Shaping a nanobody against a DUF1653 protein

The surface this nanobody covers on its target, a DUF1653 domain-containing protein, is a patchwork of strands and loops. Tyrosines, a histidine and a tryptophan lie near a pair of arginines, while another stretch offers valines, a glutamine and a negatively charged glutamate. The nanobody reaches this surface with its three binding loops, CDR1, CDR2 and CDR3.

Target sequence: MIKETAHDIVAGGIYQHYSGKQYRVIGVGRHSESLDEMVFYESLYNNSVGRLWCRPLPMWNEIVEVEGQKVPRFKFLFK

Starting nanobody: QVQLVESGGGVVQPGRSLRLSCAASGSISSFSAMGWYRQAPGKQRELVASIIAVGDLTNYADSVKGRFTISRDNSKNTMYLQMNSLKPEDTAVYYCYAVRYSGLRPEGGEKTRYWGQGTQVTVSS

In silico complex, binder last:
Amino acid sequence: MIKETAHDIVAGGIYQHYSGKQYRVIGVGRHSESLDEMVFYESLYNNSVGRLWCRPLPMWNEIVEVEGQKVPRFKFLFK
Amino acid sequence: QVQLVESGGGVVQPGRSLRLSCAASGSISSFSAMGWYRQAPGKQRELVASIIAVGDLTNYADSVKGRFTISRDNSKNTMYLQMNSLKPEDTAVYYCYAVRYSGLRPEGGEKTRYWGQGTQVTVSS
Repeated sequence: MIKETAHDIVAGGIYQHYSGKQYRVIGVGRHSESLDEMVFYESLYNNSVGRLWCRPLPMWNEIVEVEGQKVPRFKFLFK
Repeated sequence: QVQLVESGGGVVQPGRSLRLSCAASGSISSFSAMGWYRQAPGKQRELVASIIAVGDLTNYADSVKGRFTISRDNSKNTMYLQMNSLKPEDTAVYYCYAVRYSGLRPEGGEKTRYWGQGTQVTVSS
């Protein structure tokens, strides 16, 4: 059974983080030891630490509170 | 450092309109949130309106809903507050503010809130 949240993540899609920064999703994979689903993504801004990142799927889909409003941690913008 | 400069305040009669502007010294697209607070004499500073960068979500205080509109122009690094149907209770110093998350990680880092110096709005006969 494909989880709805993993199925809804758009590979190649542009997402906006609640800080305003933008990222491109590479895809969803699994941590090889824990089997946790991980979202792999890249920065679309200059970042001297690194360009490629990953994050557990539940944290990607999380709703957070910013300035008193509930917003998605990452919001899909376009592909 | 970020500098925020308000303008557009003044004295107007009830029922009239004003537009406040907030010019930023840097790109406003880098802020996670921007907005307006106001403070009347002897009262606490209160949120009037805000824009949250993710989704361009706006929020308004109940007392101004339907009368005030917040907007921004990224090309001019300026945020606006259109204030229609002004009432004496809207009299206050209006402050623009902005929020930025610093740091190199995709998330985390320090949250910093910046304030302008304020512009007076007075609504009286």

Nothing here is measured: the structures are computed, and each effect on binding is a judgment drawn from how a structure prediction model rates the interface. Every mutant is built on the best design so far, and mutations are always in the nanobody.

The first mutant is L104D in CDR3, where the leucine rests against target V49 and forms a backbone hydrogen bond with target N47. The modelled interaction stays about the same, so the starting design remains. The aspartate keeps contact with both residues and hydrogen bonds to target S48. Polar contacts may make up for the loss of a greasy side chain on this loop.

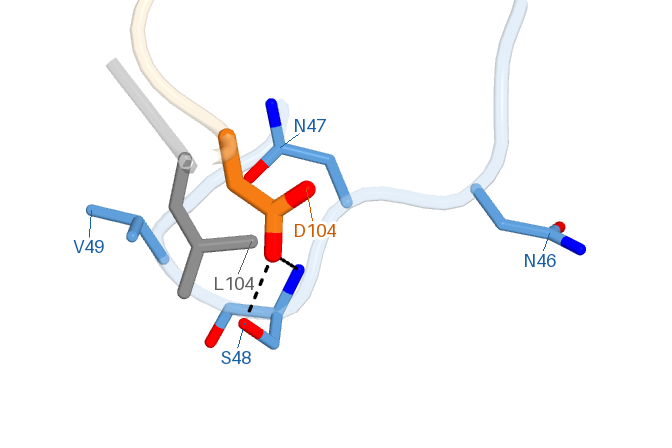
L104D, with the old side chain in gray, the new one in orange, and target N47, S48 and V49 in blue. In every panel, a dashed line is a polar contact in that particular model; the text goes by what most predictions agree on, which may be fewer bonds.

Next come S30N, I52P and P106E together. S30 grazes target S19, and I52 lies against target V66 and E67. P106 nestles among target Y23, Y41 and W53, with a backbone hydrogen bond to Y23. The modelled interaction gets weaker, and the mutant is dropped. It has no reliable predicted placement, so its contacts are unknown. Proline could distort CDR2, or glutamate could be a poor fit among aromatic rings.

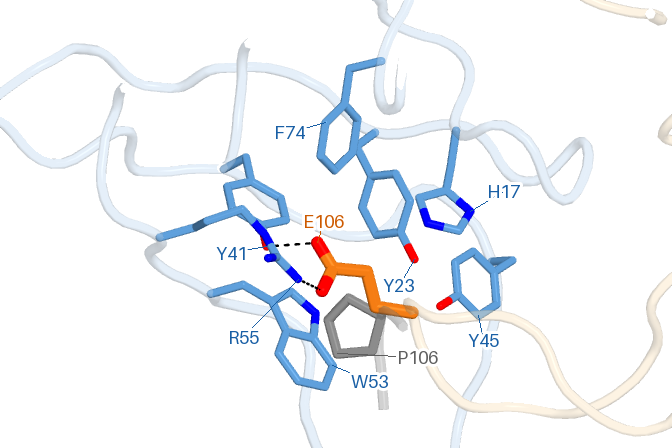
P106E beside target Y23, Y41 and W53.

Another mutant combines S30D, S32F, T58D and L104T. Both serines meet target S19, S30 only lightly, while T58 brushes target Q69 and L104 contacts target N47 and V49. The result is a weaker modelled interaction, and none of the mutations is kept. The model cannot settle how this nanobody sits. Phenylalanine may be too bulky at position 32, though any of the four could contribute.

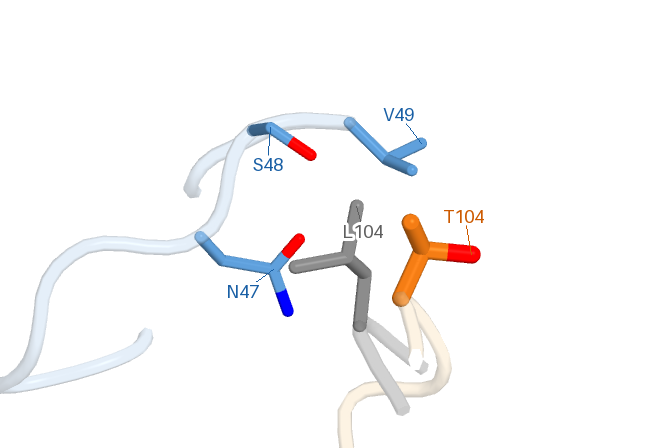
L104T next to target N47, S48 and V49.

P106M alone replaces the proline lying against target Y23, Y41 and W53. The modelled interaction is essentially unchanged, and proline stays. Methionine touches target H17, Y23, Y41 and F74, but the backbone hydrogen bonds to target Y23 and, from L104, to target N47 disappear. This looks like an even trade, with a flexible nonpolar chain finding other rings to lean on.

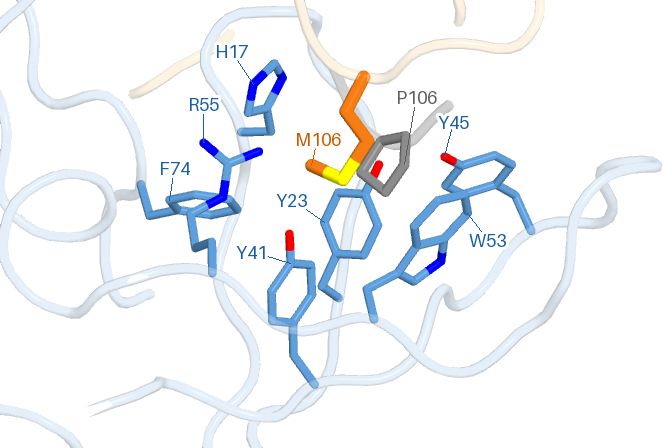
P106M among target H17, Y23, Y41 and F74.

Y101E and E107Y exchange residue types within CDR3. Y101 lies against target Y18 and S19. E107 hydrogen bonds to target H17 and Y18 and forms salt bridges, pairings of opposite charge, with target R55 and R73. The modelled interaction weakens, so both original residues stay. No dependable arrangement emerges, but taking the acid away from the arginines is a plausible cause, as is losing the ring at 101.

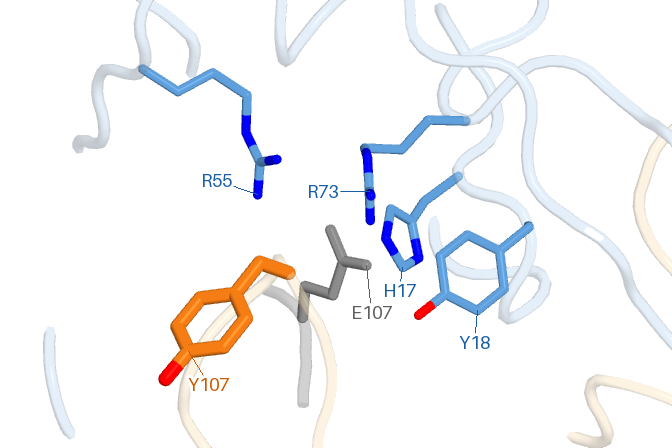
E107Y with target H17, Y18, R55 and R73.

I52L moves a branch in the side chain that touches target V66 and E67. The modelled interaction holds roughly level, and the mutation is not adopted. Leucine also reaches target Q69, while E107 loses its hydrogen bonds to target H17 and Y18 and its packing against Y18. The gain and losses may offset each other.

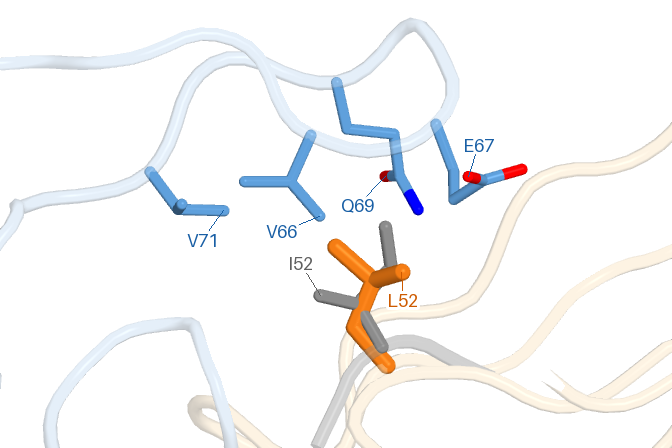
I52L near target V66, E67 and Q69.

S32A removes the hydroxyl from a CDR1 serine that sits against target S19. The modelled interaction gets stronger, making this the best design so far. Alanine touches the same S19, and E107 again loses its hydrogen bonds to target H17 and Y18, along with its packing on Y18. These contacts do not explain the gain.

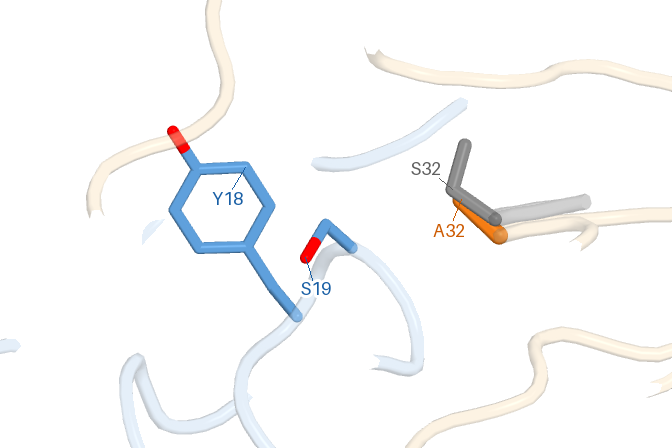
S32A beside target Y18 and S19.

Onto that design go A33R, L57I, L104M and P106L. A33 skims target E67, L57 touches target Q69, and L104 meets target N47 and V49. P106 sits among the aromatic rings, its backbone now bonded to target H17 as well as Y23. The modelled interaction becomes much weaker, and the set is discarded. With no trustworthy placement to inspect, crowding by arginine at 33 or the loss of proline's stiffness can only be guesses.

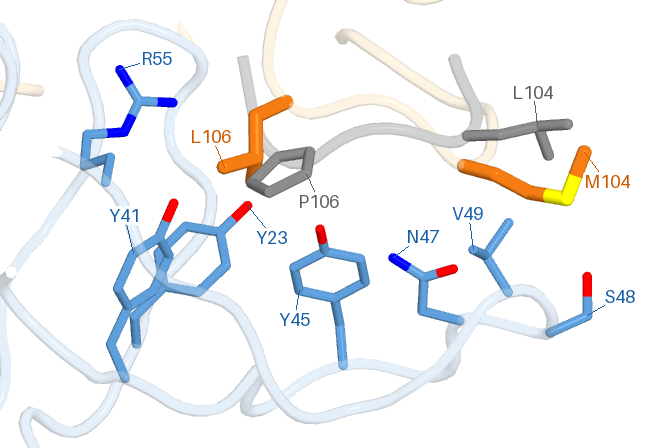
P106L and L104M with target Y23, Y41, N47 and V49.

The next mutant carries S29G, S30R, P106L and R113E. S29 and S30 lightly touch target G20 and S19 respectively, P106 occupies the aromatic patch, and R113 forms a salt bridge with target E67. Here the modelled interaction weakens sharply, and nothing is carried forward. The predicted position is uncertain. R113E replaces an attraction to E67 with a likely repulsion, although its effect cannot be separated from the others.

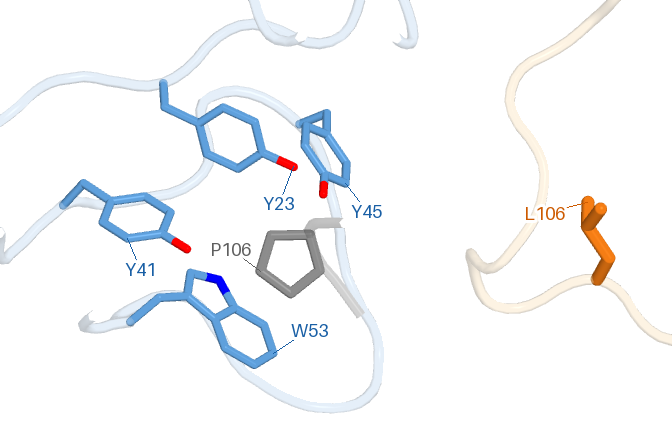
P106L, laid onto the earlier design's pose, near target Y23, Y41, Y45 and W53.

Y101N and G108P change the tyrosine resting on target Y18 and S19 and a glycine that just reaches target H17 and Y18. A much weaker modelled interaction follows, and both are rejected. The model gives no clear view of the new contacts. Asparagine offers less packing surface than tyrosine, and proline may forbid a backbone shape that glycine allows.

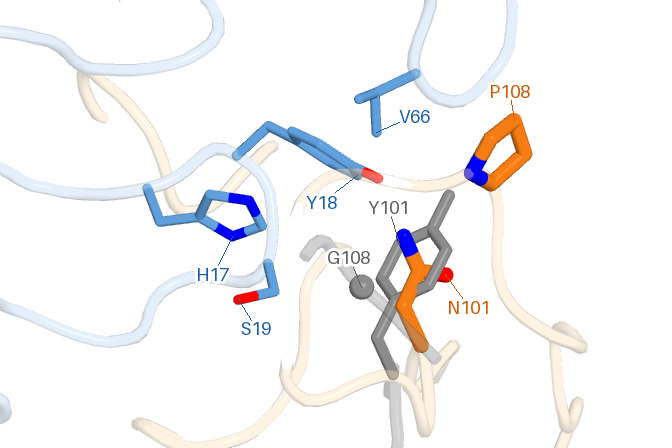
Y101N and G108P around target H17, Y18 and S19.

A33L, A53I, L57P and P106I arrive together. A33 has faint contact with target E67, as A53 does with target Q16 and G20. L57 leans on target Q69, and P106 on the aromatic patch. The modelled interaction gets weaker, leaving the S32A design in place. This complex is also too uncertain to read. The enlarged side chains may lack room, or adding one proline and removing another may reshape the loops.

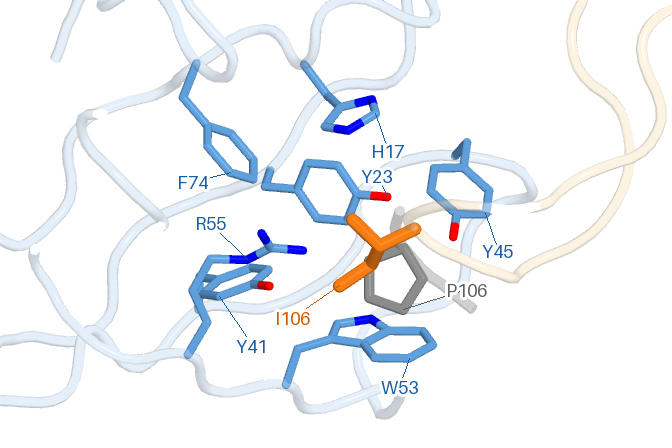
P106I among target Y23, Y41 and W53.

Then come V54I, Y97D and L104R. V54 in CDR2 contacts target Q16, H17, Y18, V71 and K75. Y97 grazes target E67, and L104 still meets target N47 and V49. The modelled interaction strengthens, and all three mutations join the best design so far.

Isoleucine gives up target H17 and reaches target P72, so its extra carbon may fill this partly nonpolar site better. Other changes look unhelpful: D97 puts a negative charge near target E67, I52 and V99 lose their packing against that glutamate, and R104 keeps target V49 but loses the bond to N47. The contacts give no clear account of the gain, and no single mutation can claim it.

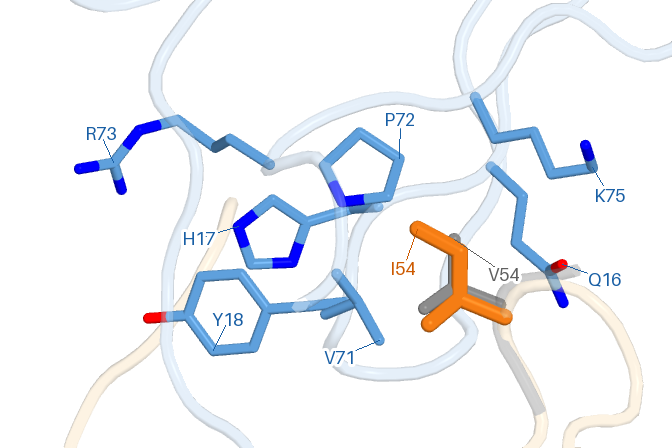
V54I with target Q16, Y18, V71, P72 and K75.

I52L is now paired with E107D. In the current design, I52 touches target V66 and Q69. E107 forms a salt bridge with target R55, hydrogen bonds to target Y41 and, through its backbone, H17, and lies against target F74. The modelled interaction gets stronger, and both mutations are kept.

The shorter aspartate pairs with both target R55 and R73 and hydrogen bonds to H17, while leucine adds contact with target E67. Elsewhere, R104 regains the backbone bond to target N47 and I54 leaves target Q16. Since I52L alone made little difference earlier, a better fit of the acid between the arginines is a tempting explanation, but that earlier test was on a different design.

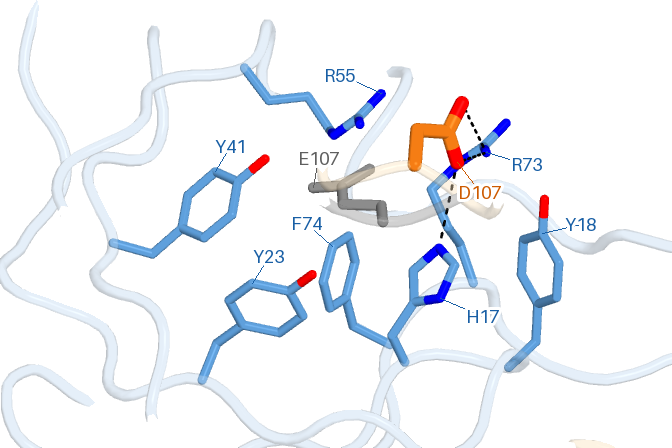
E107D with target H17, Y41, R55 and R73.

A32R and R104W replace the alanine against target S19 and the arginine that contacts target N47 and V49. The modelled interaction turns out much weaker, and neither is retained. No convincing placement is predicted. Position 32 may have too little room for arginine, though tryptophan at 104 could also be responsible.

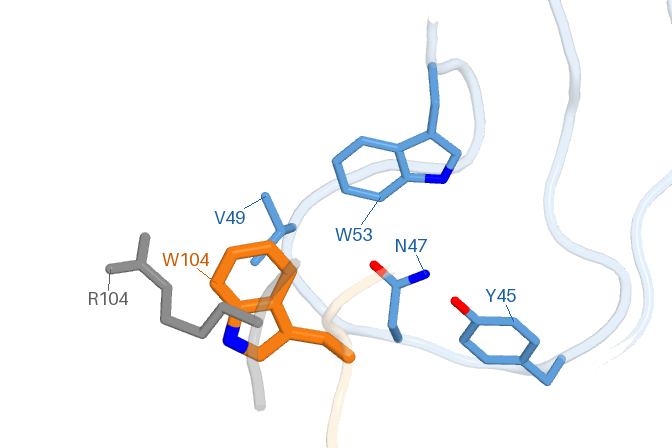
R104W near target Y45, N47, V49 and W53.

Another set is S30G, F31I, A53S and R100I. S30 and F31 only brush target S19, A53 skims target Q16 and G20, and R100 has no consistent contact with the target. The mutant has a stronger modelled interaction and becomes the best design so far.

The backbones of I31 and A32 now hydrogen bond to the backbone of target S19, and S29 settles against target K21 and Y45. G30 and S53 make only light contact, and I100 still has no steady partner. Glycine's flexibility and a smaller side chain at 31 may let CDR1 lie closer to the target, but the credit belongs to the group.

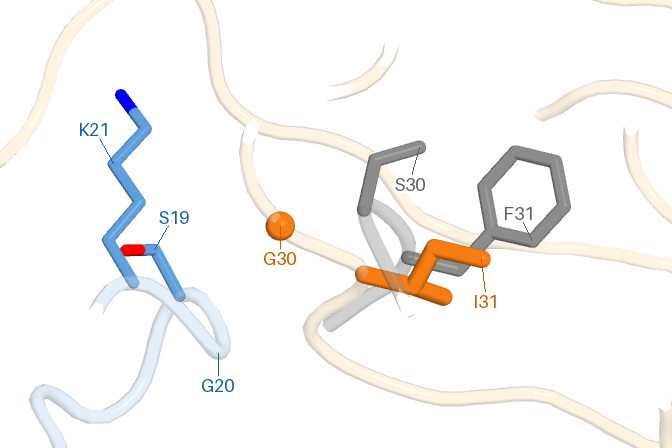
S30G and F31I alongside target S19, G20 and K21.

S29Q, I31A and A32H all fall in that loop. S29 touches target K21 and Y45, while I31 and A32 make the backbone bonds to target S19. The modelled interaction gets much weaker, and the mutant is set aside. Its contacts cannot be predicted with confidence. Histidine at 32 may push the backbones apart, which would fit the results with phenylalanine and arginine there, although none of these was tested alone.

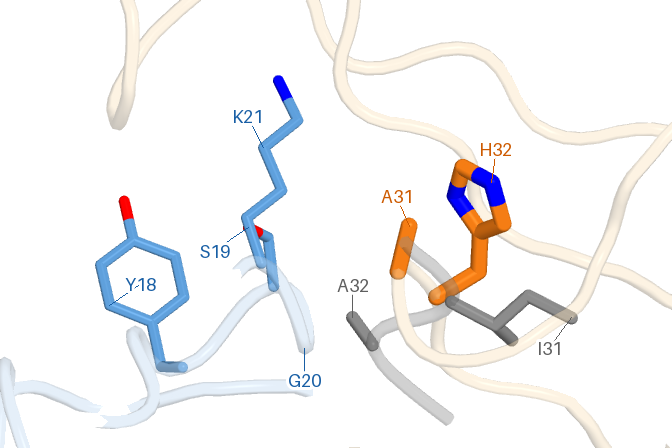
A32H and I31A beside target Y18, S19, G20 and K21.

The best design overall carries S30G, F31I, S32A, I52L, A53S, V54I, Y97D, R100I, L104R and E107D. Its modelled interaction is much stronger than that of the starting nanobody, and its interface is predicted with confidence.

Final nanobody: QVQLVESGGGVVQPGRSLRLSCAASGSISGIAAMGWYRQAPGKQRELVASILSIGDLTNYADSVKGRFTISRDNSKNTMYLQMNSLKPEDTAVYYCDAVIYSGRRPDGGEKTRYWGQGTQVTVSS

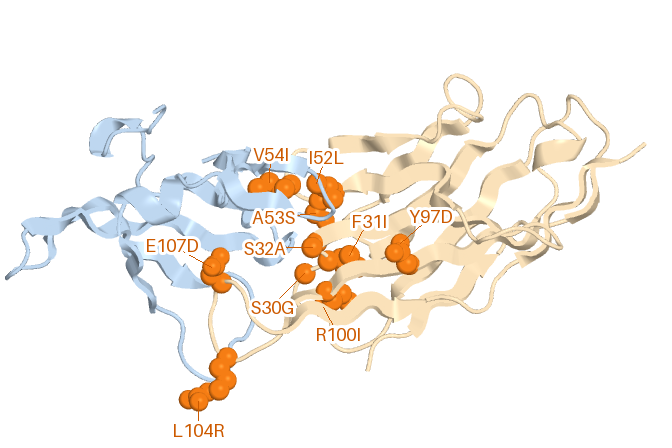
The whole final complex, with the target in pale blue, the nanobody in pale orange and the side chains that differ from the start as orange spheres.

Against this target, the predictions favor a CDR1 that runs backbone to backbone with target S19, with a small residue at 32. Alanine there is the only improvement shown by a lone mutation, while G30 and I31 come as part of a successful group. In CDR2 they favor branched nonpolar side chains, with L52 against target V66, E67 and Q69, and I54 against target Y18, V71, P72, F74 and K75.

In CDR3, the favored design matches charges: D107 faces target R55 and R73, and K111 and R113 pair with target E67. Y101 covers target Y18 and S19, and G108 offers Y18 a backbone hydrogen bond. Proline at 106 fits against target Y23 and W53, with methionine predicted to do about as well. Position 104 seems more permissive, accommodating leucine, aspartate or arginine beside target V49.

The warnings are less certain, because each comes from mutations made in combination. The predictions lean against bulk at 32 or 33, new prolines at 52, 57 or 108, and giving up the tyrosine at 101, the acid at 107 or the positive charge at 113.